Reshaping a Minibinder Against 40S Ribosomal Protein S12

The surface that the binder covered on 40S ribosomal protein S12 was mostly helical, with leucine and alanine side chains lying among acidic and basic ones. The binder was a helical protein of 63 residues. All structures and outcomes described here were predicted by computation, and none was measured.

Target sequence: MSDVEENNAPEVADEVEVSAESGSKGQMSVLDALKGVLKLSLMHDGLARGLREASKALDRRQAHMCVLNEACEEEAYKKLVIALCSEHKIPLIKVPDGKQLGEWAGLCVLDREGNARKVVNCSCVVVKDWGEESQERSILLNYFQTEQ

Starting binder: SRALERAIMRLHEEIRRMFRAEDAEHGAGEEELEEDERLLRRVRGVIRLNLDILADFLRRLMQ

Modelled complex:
Amino acid sequence: MSDVEENNAPEVADEVEVSAESGSKGQMSVLDALKGVLKLSLMHDGLARGLREASKALDRRQAHMCVLNEACEEEAYKKLVIALCSEHKIPLIKVPDGKQLGEWAGLCVLDREGNARKVVNCSCVVVKDWGEESQERSILLNYFQTEQ
Amino acid sequence: SRALERAIMRLHEEIRRMFRAEDAEHGAGEEELEEDERLLRRVRGVIRLNLDILADFLRRLMQ
């Protein structure tokens, strides 16, 4: 067991330990879909990040959806983004962790091992271009139709 | 009221300063700055229609 790439060594009969960690990863399927959508959009330069870019995209009617960092301390900023989305009827998802959002939106530097470093806290992201069709996109669109 | 408009203009100026700081970091040209001013005018209109945004801004200033 000297291979470092396999963190999941299923040799042990105690599957419960691995399942417990996997279970916590599977509890938020909408957030998993959001992660995939943001990565695909980023690869096609389809993200507007931060208040200035997001406001421009919303005003220009280029937005397909908006992601808001709920932990942002500037309440006026958060309410402004919500109001802009409401006026343009843009679906909005709130997320609890701005550094996680920053990482998903590419506001970070990756080291040689692929770990995110120098992650910039991100308050708001708009998707202007979905990139390619994906199962993650379908999950988000269904969520917006049933929960909105 | 004059007090309401003054508060709206203060929030507008704070957002403008945030935009200017970002523009200075990226070397934005005059055309981009003028587009930002048009956008900020629209943002001010949104604030005027959504008074709870202004209330939160004023509460922050008191801290």
């Amino acid at each position: 067991m000297s291979d470092v790439e396999e963190n999941n060594a299923p040799e042990v009969a105690d599957e419960v330990e691995v399942s417990a960690e996997s279970g916590s990863k599977g509890q938020m399927s909408v957030l998993d879909a959001l992660k995939g959508v943001l990565k695909l959009s980023l690869m096609h330069d389809g993200l507007a990040r931060g208040l200035r870019e997001a406001s421009k995209a919303l005003d220009r009617r280029q937005a397909h959806m908006c992601v808001l960092n709920e932990a942002c301390e500037e309440e006026a900023y958060k309410k402004l983004v919500i109001a802009l989305c409401s006026e343009h009827k843009i679906p909005l998802i709130k997320v609890p962790d701005g550094k996680q959002l920053g990482e998903w939106a590419g506001l970070c530097v990756l080291d040689r091992e692929g770990n995110a470093r120098k992650v910039v806290n991100c308050s708001c992201v708009v998707v202007k271009d979905w990139g390619e069709e994906s199962q993650e996109r379908s999950i988000l669109l269904n969520y917006f139709q049933t929960e909105q | 009221s004059r007090a309401l408009e003054r508060a709206i203009m203060r929030l507008h100026e704070e957002i403008r300063r945030m935009f200017r700081a970002e523009d200075a970091e990226h070397g934005a040209g005059e055309e981009e700055l003028e587009e930002d001013e048009r956008l900020l005018r629209r943002v001010r209109g949104v604030i005027r229609l959504n008074l709870d945004i202004l209330a939160d801004f004023l509460r922050r200033l008191m801290q």

Each step mutated the parent sequence, meaning the best binder so far, and was judged against it.

The first step was R42S, in helix 2, where the binder's Arg42 lay against target Asp59 and formed a salt bridge with it. The variant was predicted to bind worse. It had no reliable modelled pose, but serine is short and uncharged, so loss of the bridge was a likely cause.

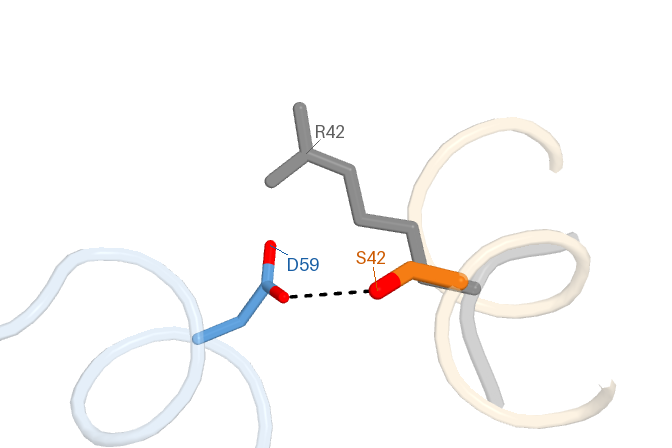
R42S beside target Asp59, with the old side chain gray, the new one orange and the target residue blue. Throughout, dashed lines are the polar contacts of just the one model drawn; the text counts only contacts that most of the models share.

Step two combined F19D/E35Y. In helix 1, Phe19 rested on target Leu51 and Arg52, while in helix 2, Glu35 paired with target Lys56 and Arg60. Predicted affinity went down. The new contacts were uncertain, and lost hydrophobic packing, lost charge pairing or both could have been responsible.

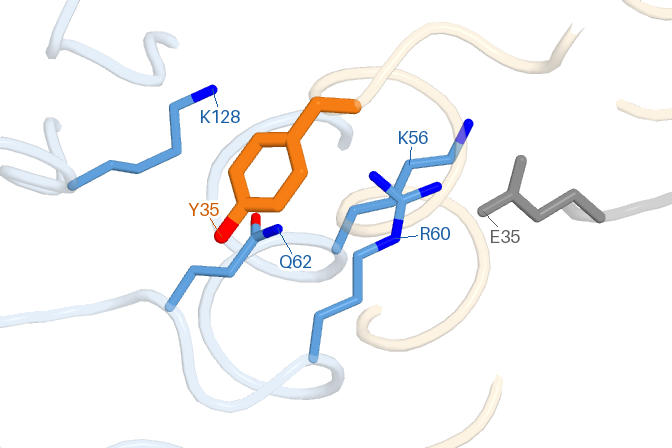
E35Y, overlaid on the parent's pose, with target Lys56, Arg60, Gln62 and Lys128.

Step three, E35D, shortened the same glutamate that bridged to target Lys56 and Arg60. In the prediction, it underperformed the parent sequence. No dependable arrangement emerged, but because aspartate keeps the negative charge, the result suggested that reach mattered here.

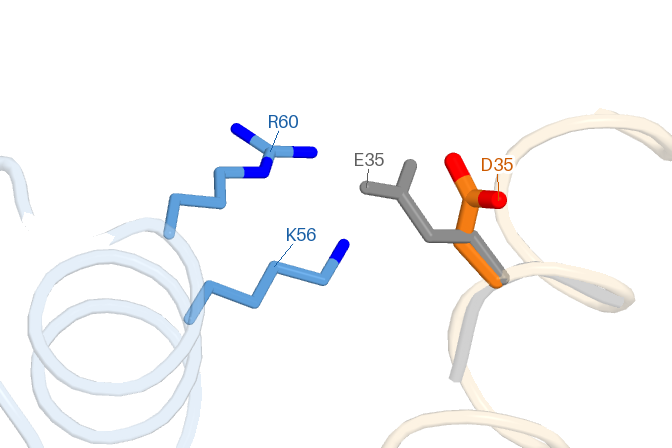
E35D, overlaid on the parent's pose, with target Lys56 and Arg60.

In step four, E22A/R60G replaced Glu22, which leaned on target Arg52, and the binder's own Arg60, which bridged from helix 3 to target Glu74. The pair was computed to be unfavorable for binding. The variant could not be placed with confidence. Glycine removes the charge and tends to loosen helices, although the effects of the two mutations could not be separated.

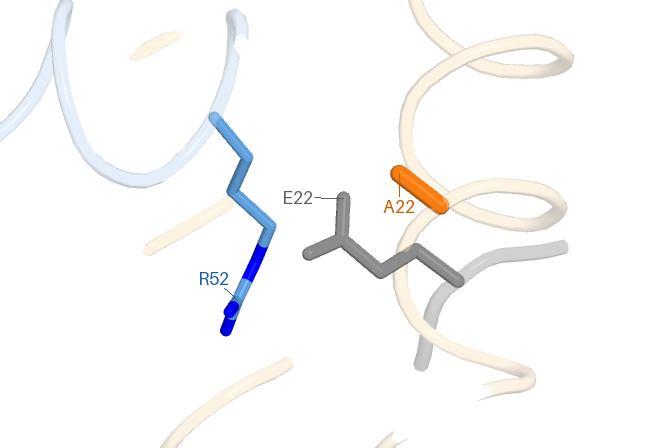
E22A, overlaid on the parent's pose, with target Arg52.

Step five, N50Y, changed a loop asparagine that grazed target Ala83 and Glu87. Its predicted effect on binding was a reduction. The complex was poorly defined, and those faint original contacts explained little; perhaps the ring was too bulky for the site.

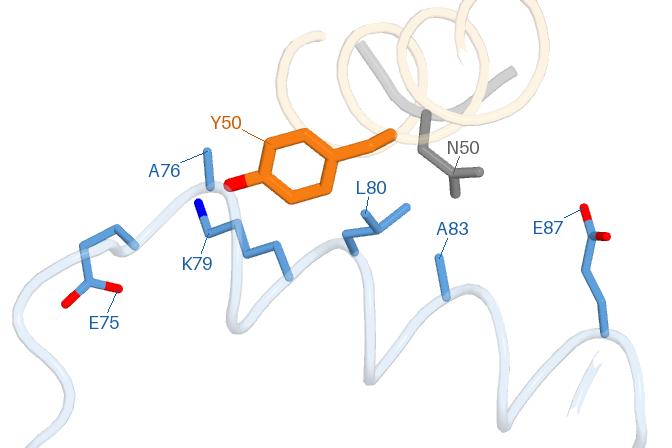
N50Y, overlaid on the parent's pose, with target Glu75, Ala76, Lys79, Leu80, Ala83 and Glu87.

Step six, F19I, replaced the ring lying on target Leu51 and Arg52. This variant was expected to bind less well than the parent sequence. Its contacts could not be assigned, but isoleucine is also hydrophobic, so the size or flat shape of phenylalanine probably counted.

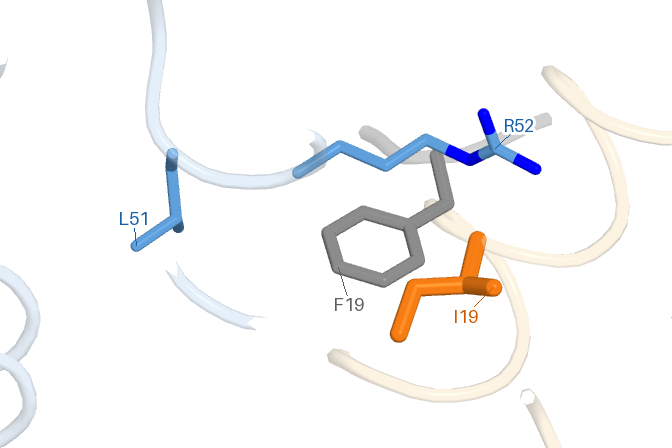
F19I with target Leu51 and Arg52.

Step seven made L39N/R42D in helix 2. Leu39 nestled against target Ser55, Lys56 and Asp59, and Arg42 paired with that same aspartate. Computed affinity fell, and no trustworthy pose was found. A polar amide may have spoiled the packing, or the new acid may have repelled target Asp59.

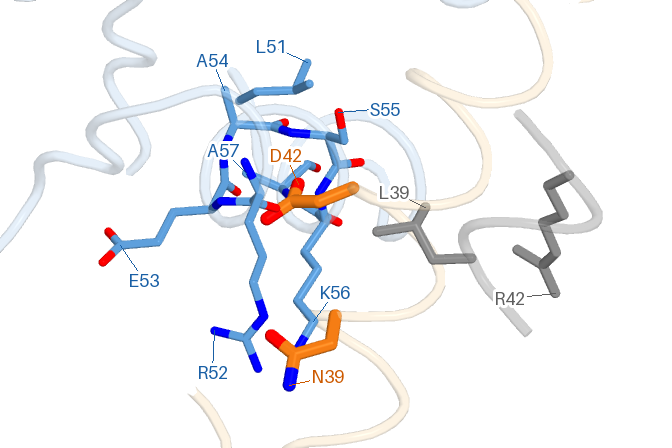
L39N/R42D, overlaid on the parent's pose, with target residues Leu51 through Ala57.

Step eight, E32Q/V46R, also lay in helix 2, where Glu32 brushed target Arg52 and Lys56, and Val46 sat on target Leu80. The modelled variant fell short of the parent sequence, which was still the starting binder. Its placement was unresolved. A long, charged side chain at a hydrophobic contact was a plausible cause, though the lost acid could have contributed.

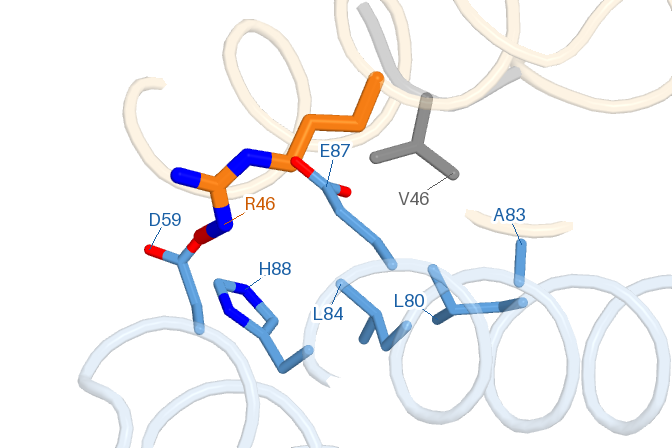
V46R with target Asp59, Leu80, Ala83, Leu84, Glu87 and His88.

Step nine, L49R, changed a helix 2 leucine that scarcely reached target Glu87. The mutation was predicted to be strongly favorable for binding, and the variant became the parent sequence. Arg49 formed a salt bridge with Glu87, binder Asn50 gained a hydrogen bond to the same residue, and binder Met18 settled on target Ala76. A complementary charge in place of a nonpolar group probably anchored this end of the helix.

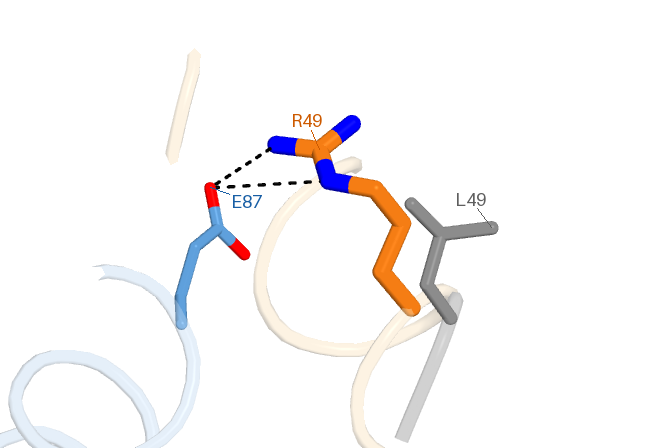
L49R with target Glu87, the earlier binder overlaid on the new pose.

Step ten, F19W, enlarged the ring that contacted target Leu51 and Arg52. The computed effect was a reduction in binding. Trp19 lay against target Arg52 and Tyr77 and hydrogen-bonded to the tyrosine, but it left Leu51. Binder Met18 also lost target Ala76, and binder Glu35 lost its bridge to target Lys56. The larger ring apparently disturbed more than its hydrogen bond repaid.

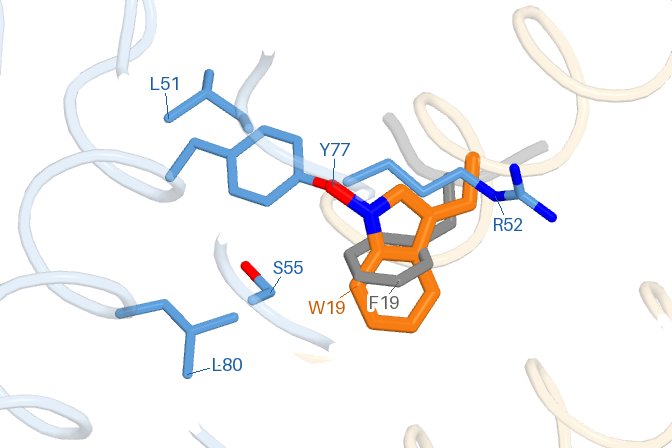
F19W with target Leu51, Arg52, Ser55, Tyr77 and Leu80.

Step eleven was L54F, in helix 3, where Leu54 touched target Lys79. The variant was predicted to bind better and was carried forward. Phe54 spread across target Lys79, Leu80 and Ala83, while binder Asn50 and Ile53 gained packing nearby. Broader nonpolar coverage seemed to outweigh the contacts lost by binder Met18, Glu32 and Val46.

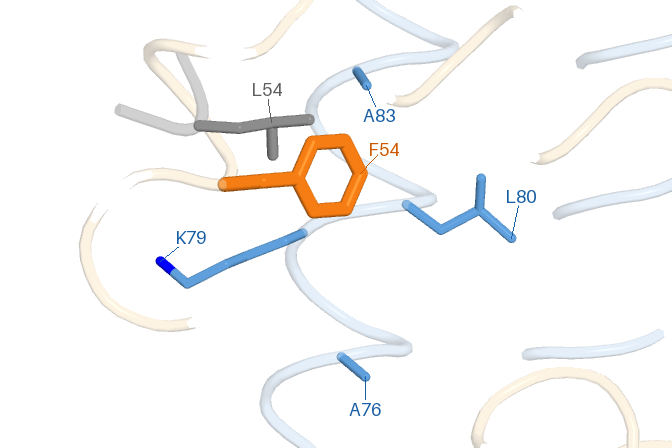
L54F with target Ala76, Lys79, Leu80 and Ala83.

Step twelve, E22K, reversed the charge of Glu22, which in this parent both lay against target Arg52 and formed a salt bridge with it. Predicted affinity stayed about level, and the parent sequence was retained. Lys22 only skimmed target Arg52 and Tyr77. The bridge was apparently worth little, as is common for ion pairs exposed to water.

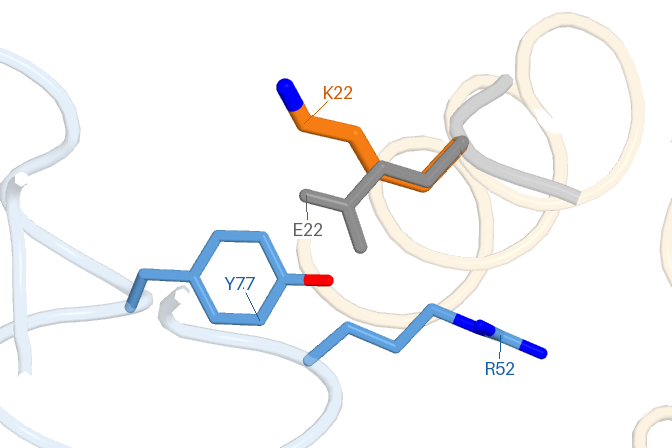
E22K with target Arg52 and Tyr77.

Step thirteen, E22A/V43I, trimmed that same partner of target Arg52 and enlarged Val43, which met target Leu80 from helix 2. The pair outperformed the parent sequence in the prediction, and both mutations were kept. Ala22 still touched Arg52, without the bridge, and Ile43 stayed on Leu80. Binder Met18 regained target Ala76, binder Phe19 traded target Tyr77 for Leu51 and Ser55, and binder Glu35 stopped packing against target Arg60. A closer hydrophobic fit was a reasonable explanation, though neither mutation was tested alone. E22A had also been part of the loss in step four, so the accompanying mutation or the background evidently mattered.

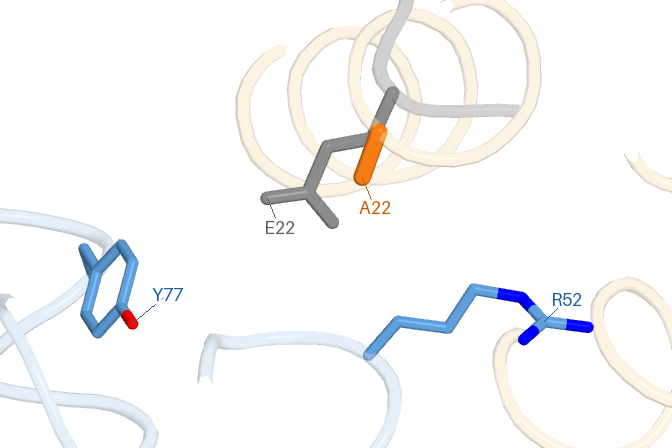
E22A with target Arg52 and Tyr77.

Step fourteen combined L39R/N50S. Leu39 rested on target Ser55, Lys56 and Asp59, while Asn50 contacted target Ala83 and hydrogen-bonded to target Glu87. The combination was predicted to be strongly unfavorable for binding. No credible pose remained. Arginine may have been crowded or repelled near target Lys56, and serine may have been too short to keep the hydrogen bond.

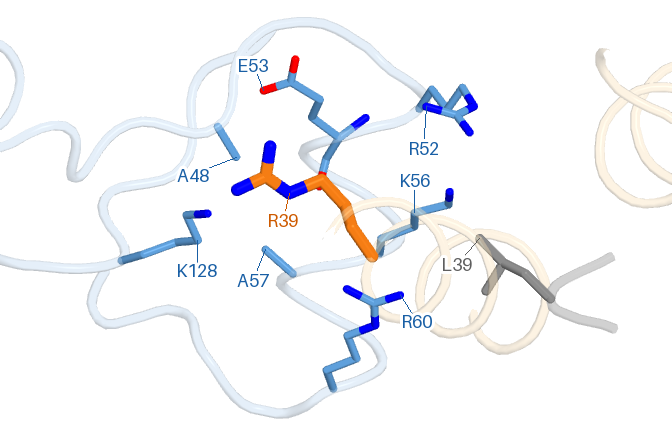
L39R, overlaid on the parent's pose, with target Ala48, Arg52, Glu53, Lys56, Ala57, Arg60 and Lys128.

Step fifteen was D23A/F57V. In helix 1, Asp23 formed a salt bridge with target Arg52, and in helix 3, Phe57 covered target Glu75 and Ala76. The modelled effect on binding was an improvement, and the variant became the parent sequence. Ala23 now lay against Arg52, and Val57 touched only Glu75. These contacts did not readily explain the gain. Alanine's preference for helices might have helped, but either mutation could have been responsible.

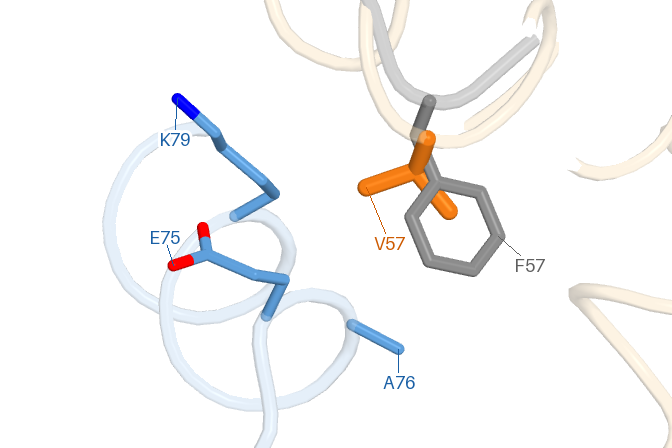
F57V with target Glu75, Ala76 and Lys79.

Step sixteen, M18L, changed a helix 1 methionine lying among target Leu51, Glu74 and Tyr77. The variant was predicted to bind about as well as the parent sequence, which was left unchanged. Leu18 kept Leu51 and Tyr77, suggesting that the contact with Glu74 was dispensable.

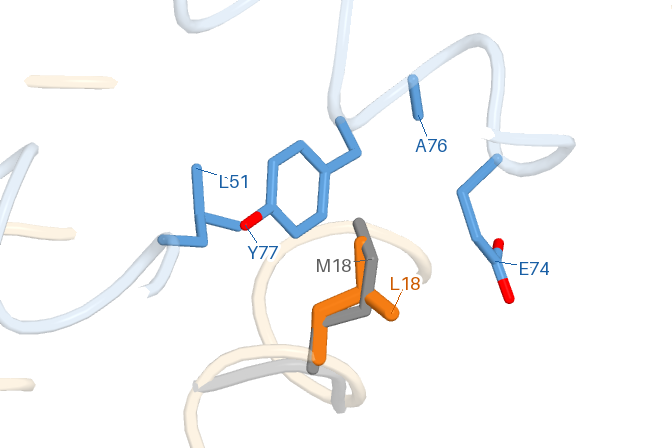
M18L with target Leu51, Glu74, Ala76 and Tyr77.

The best design was therefore the product of step fifteen. It carried E22A/D23A/V43I/L49R/L54F/F57V, had a confidently modelled interface and was predicted to bind far better than the starting binder.

Final binder: SRALERAIMRLHEEIRRMFRAAAAEHGAGEEELEEDERLLRRIRGVIRRNLDIFADVLRRLMQ

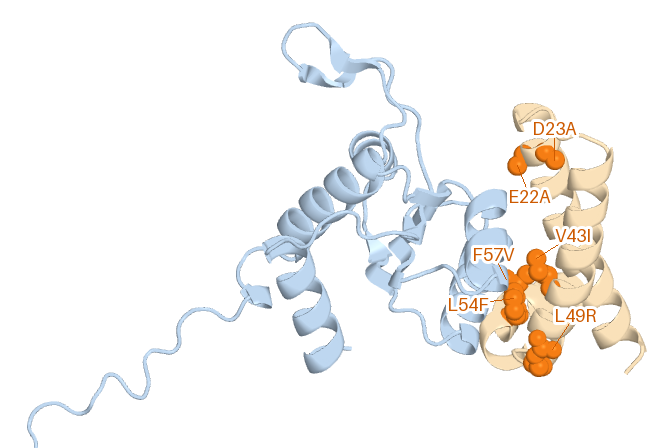
The whole final complex, with the target pale blue, the binder pale orange and the side chains that differ from the start as orange spheres.

Taken together, the predictions favored a hydrophobic center flanked by complementary charges. Binder Ile15, Ile43, Val46, Ile53 and Phe54 covered the target helix around Leu80 and Ala83, with phenylalanine preferred to leucine at position 54. Near target Leu51 and Arg52, binder position 19 favored phenylalanine over isoleucine or tryptophan, position 18 accepted methionine or leucine, and alanine sufficed at positions 22 and 23. The favored polar residues were Arg49 and Asn50 facing target Glu87, Arg42 facing target Asp59, and glutamate rather than aspartate at position 35, although Glu35 was not among the final contacts. Binder Asp36 paired with target Arg52 and Lys56 but was never varied.

The predictions argued against shortening binder Arg42, resizing Phe19 or placing tyrosine at position 50. With less certainty, because the mutations came in pairs, they also disfavored polar or charged side chains at binder packing positions 39 and 46, and glycine in place of the binder's Arg60.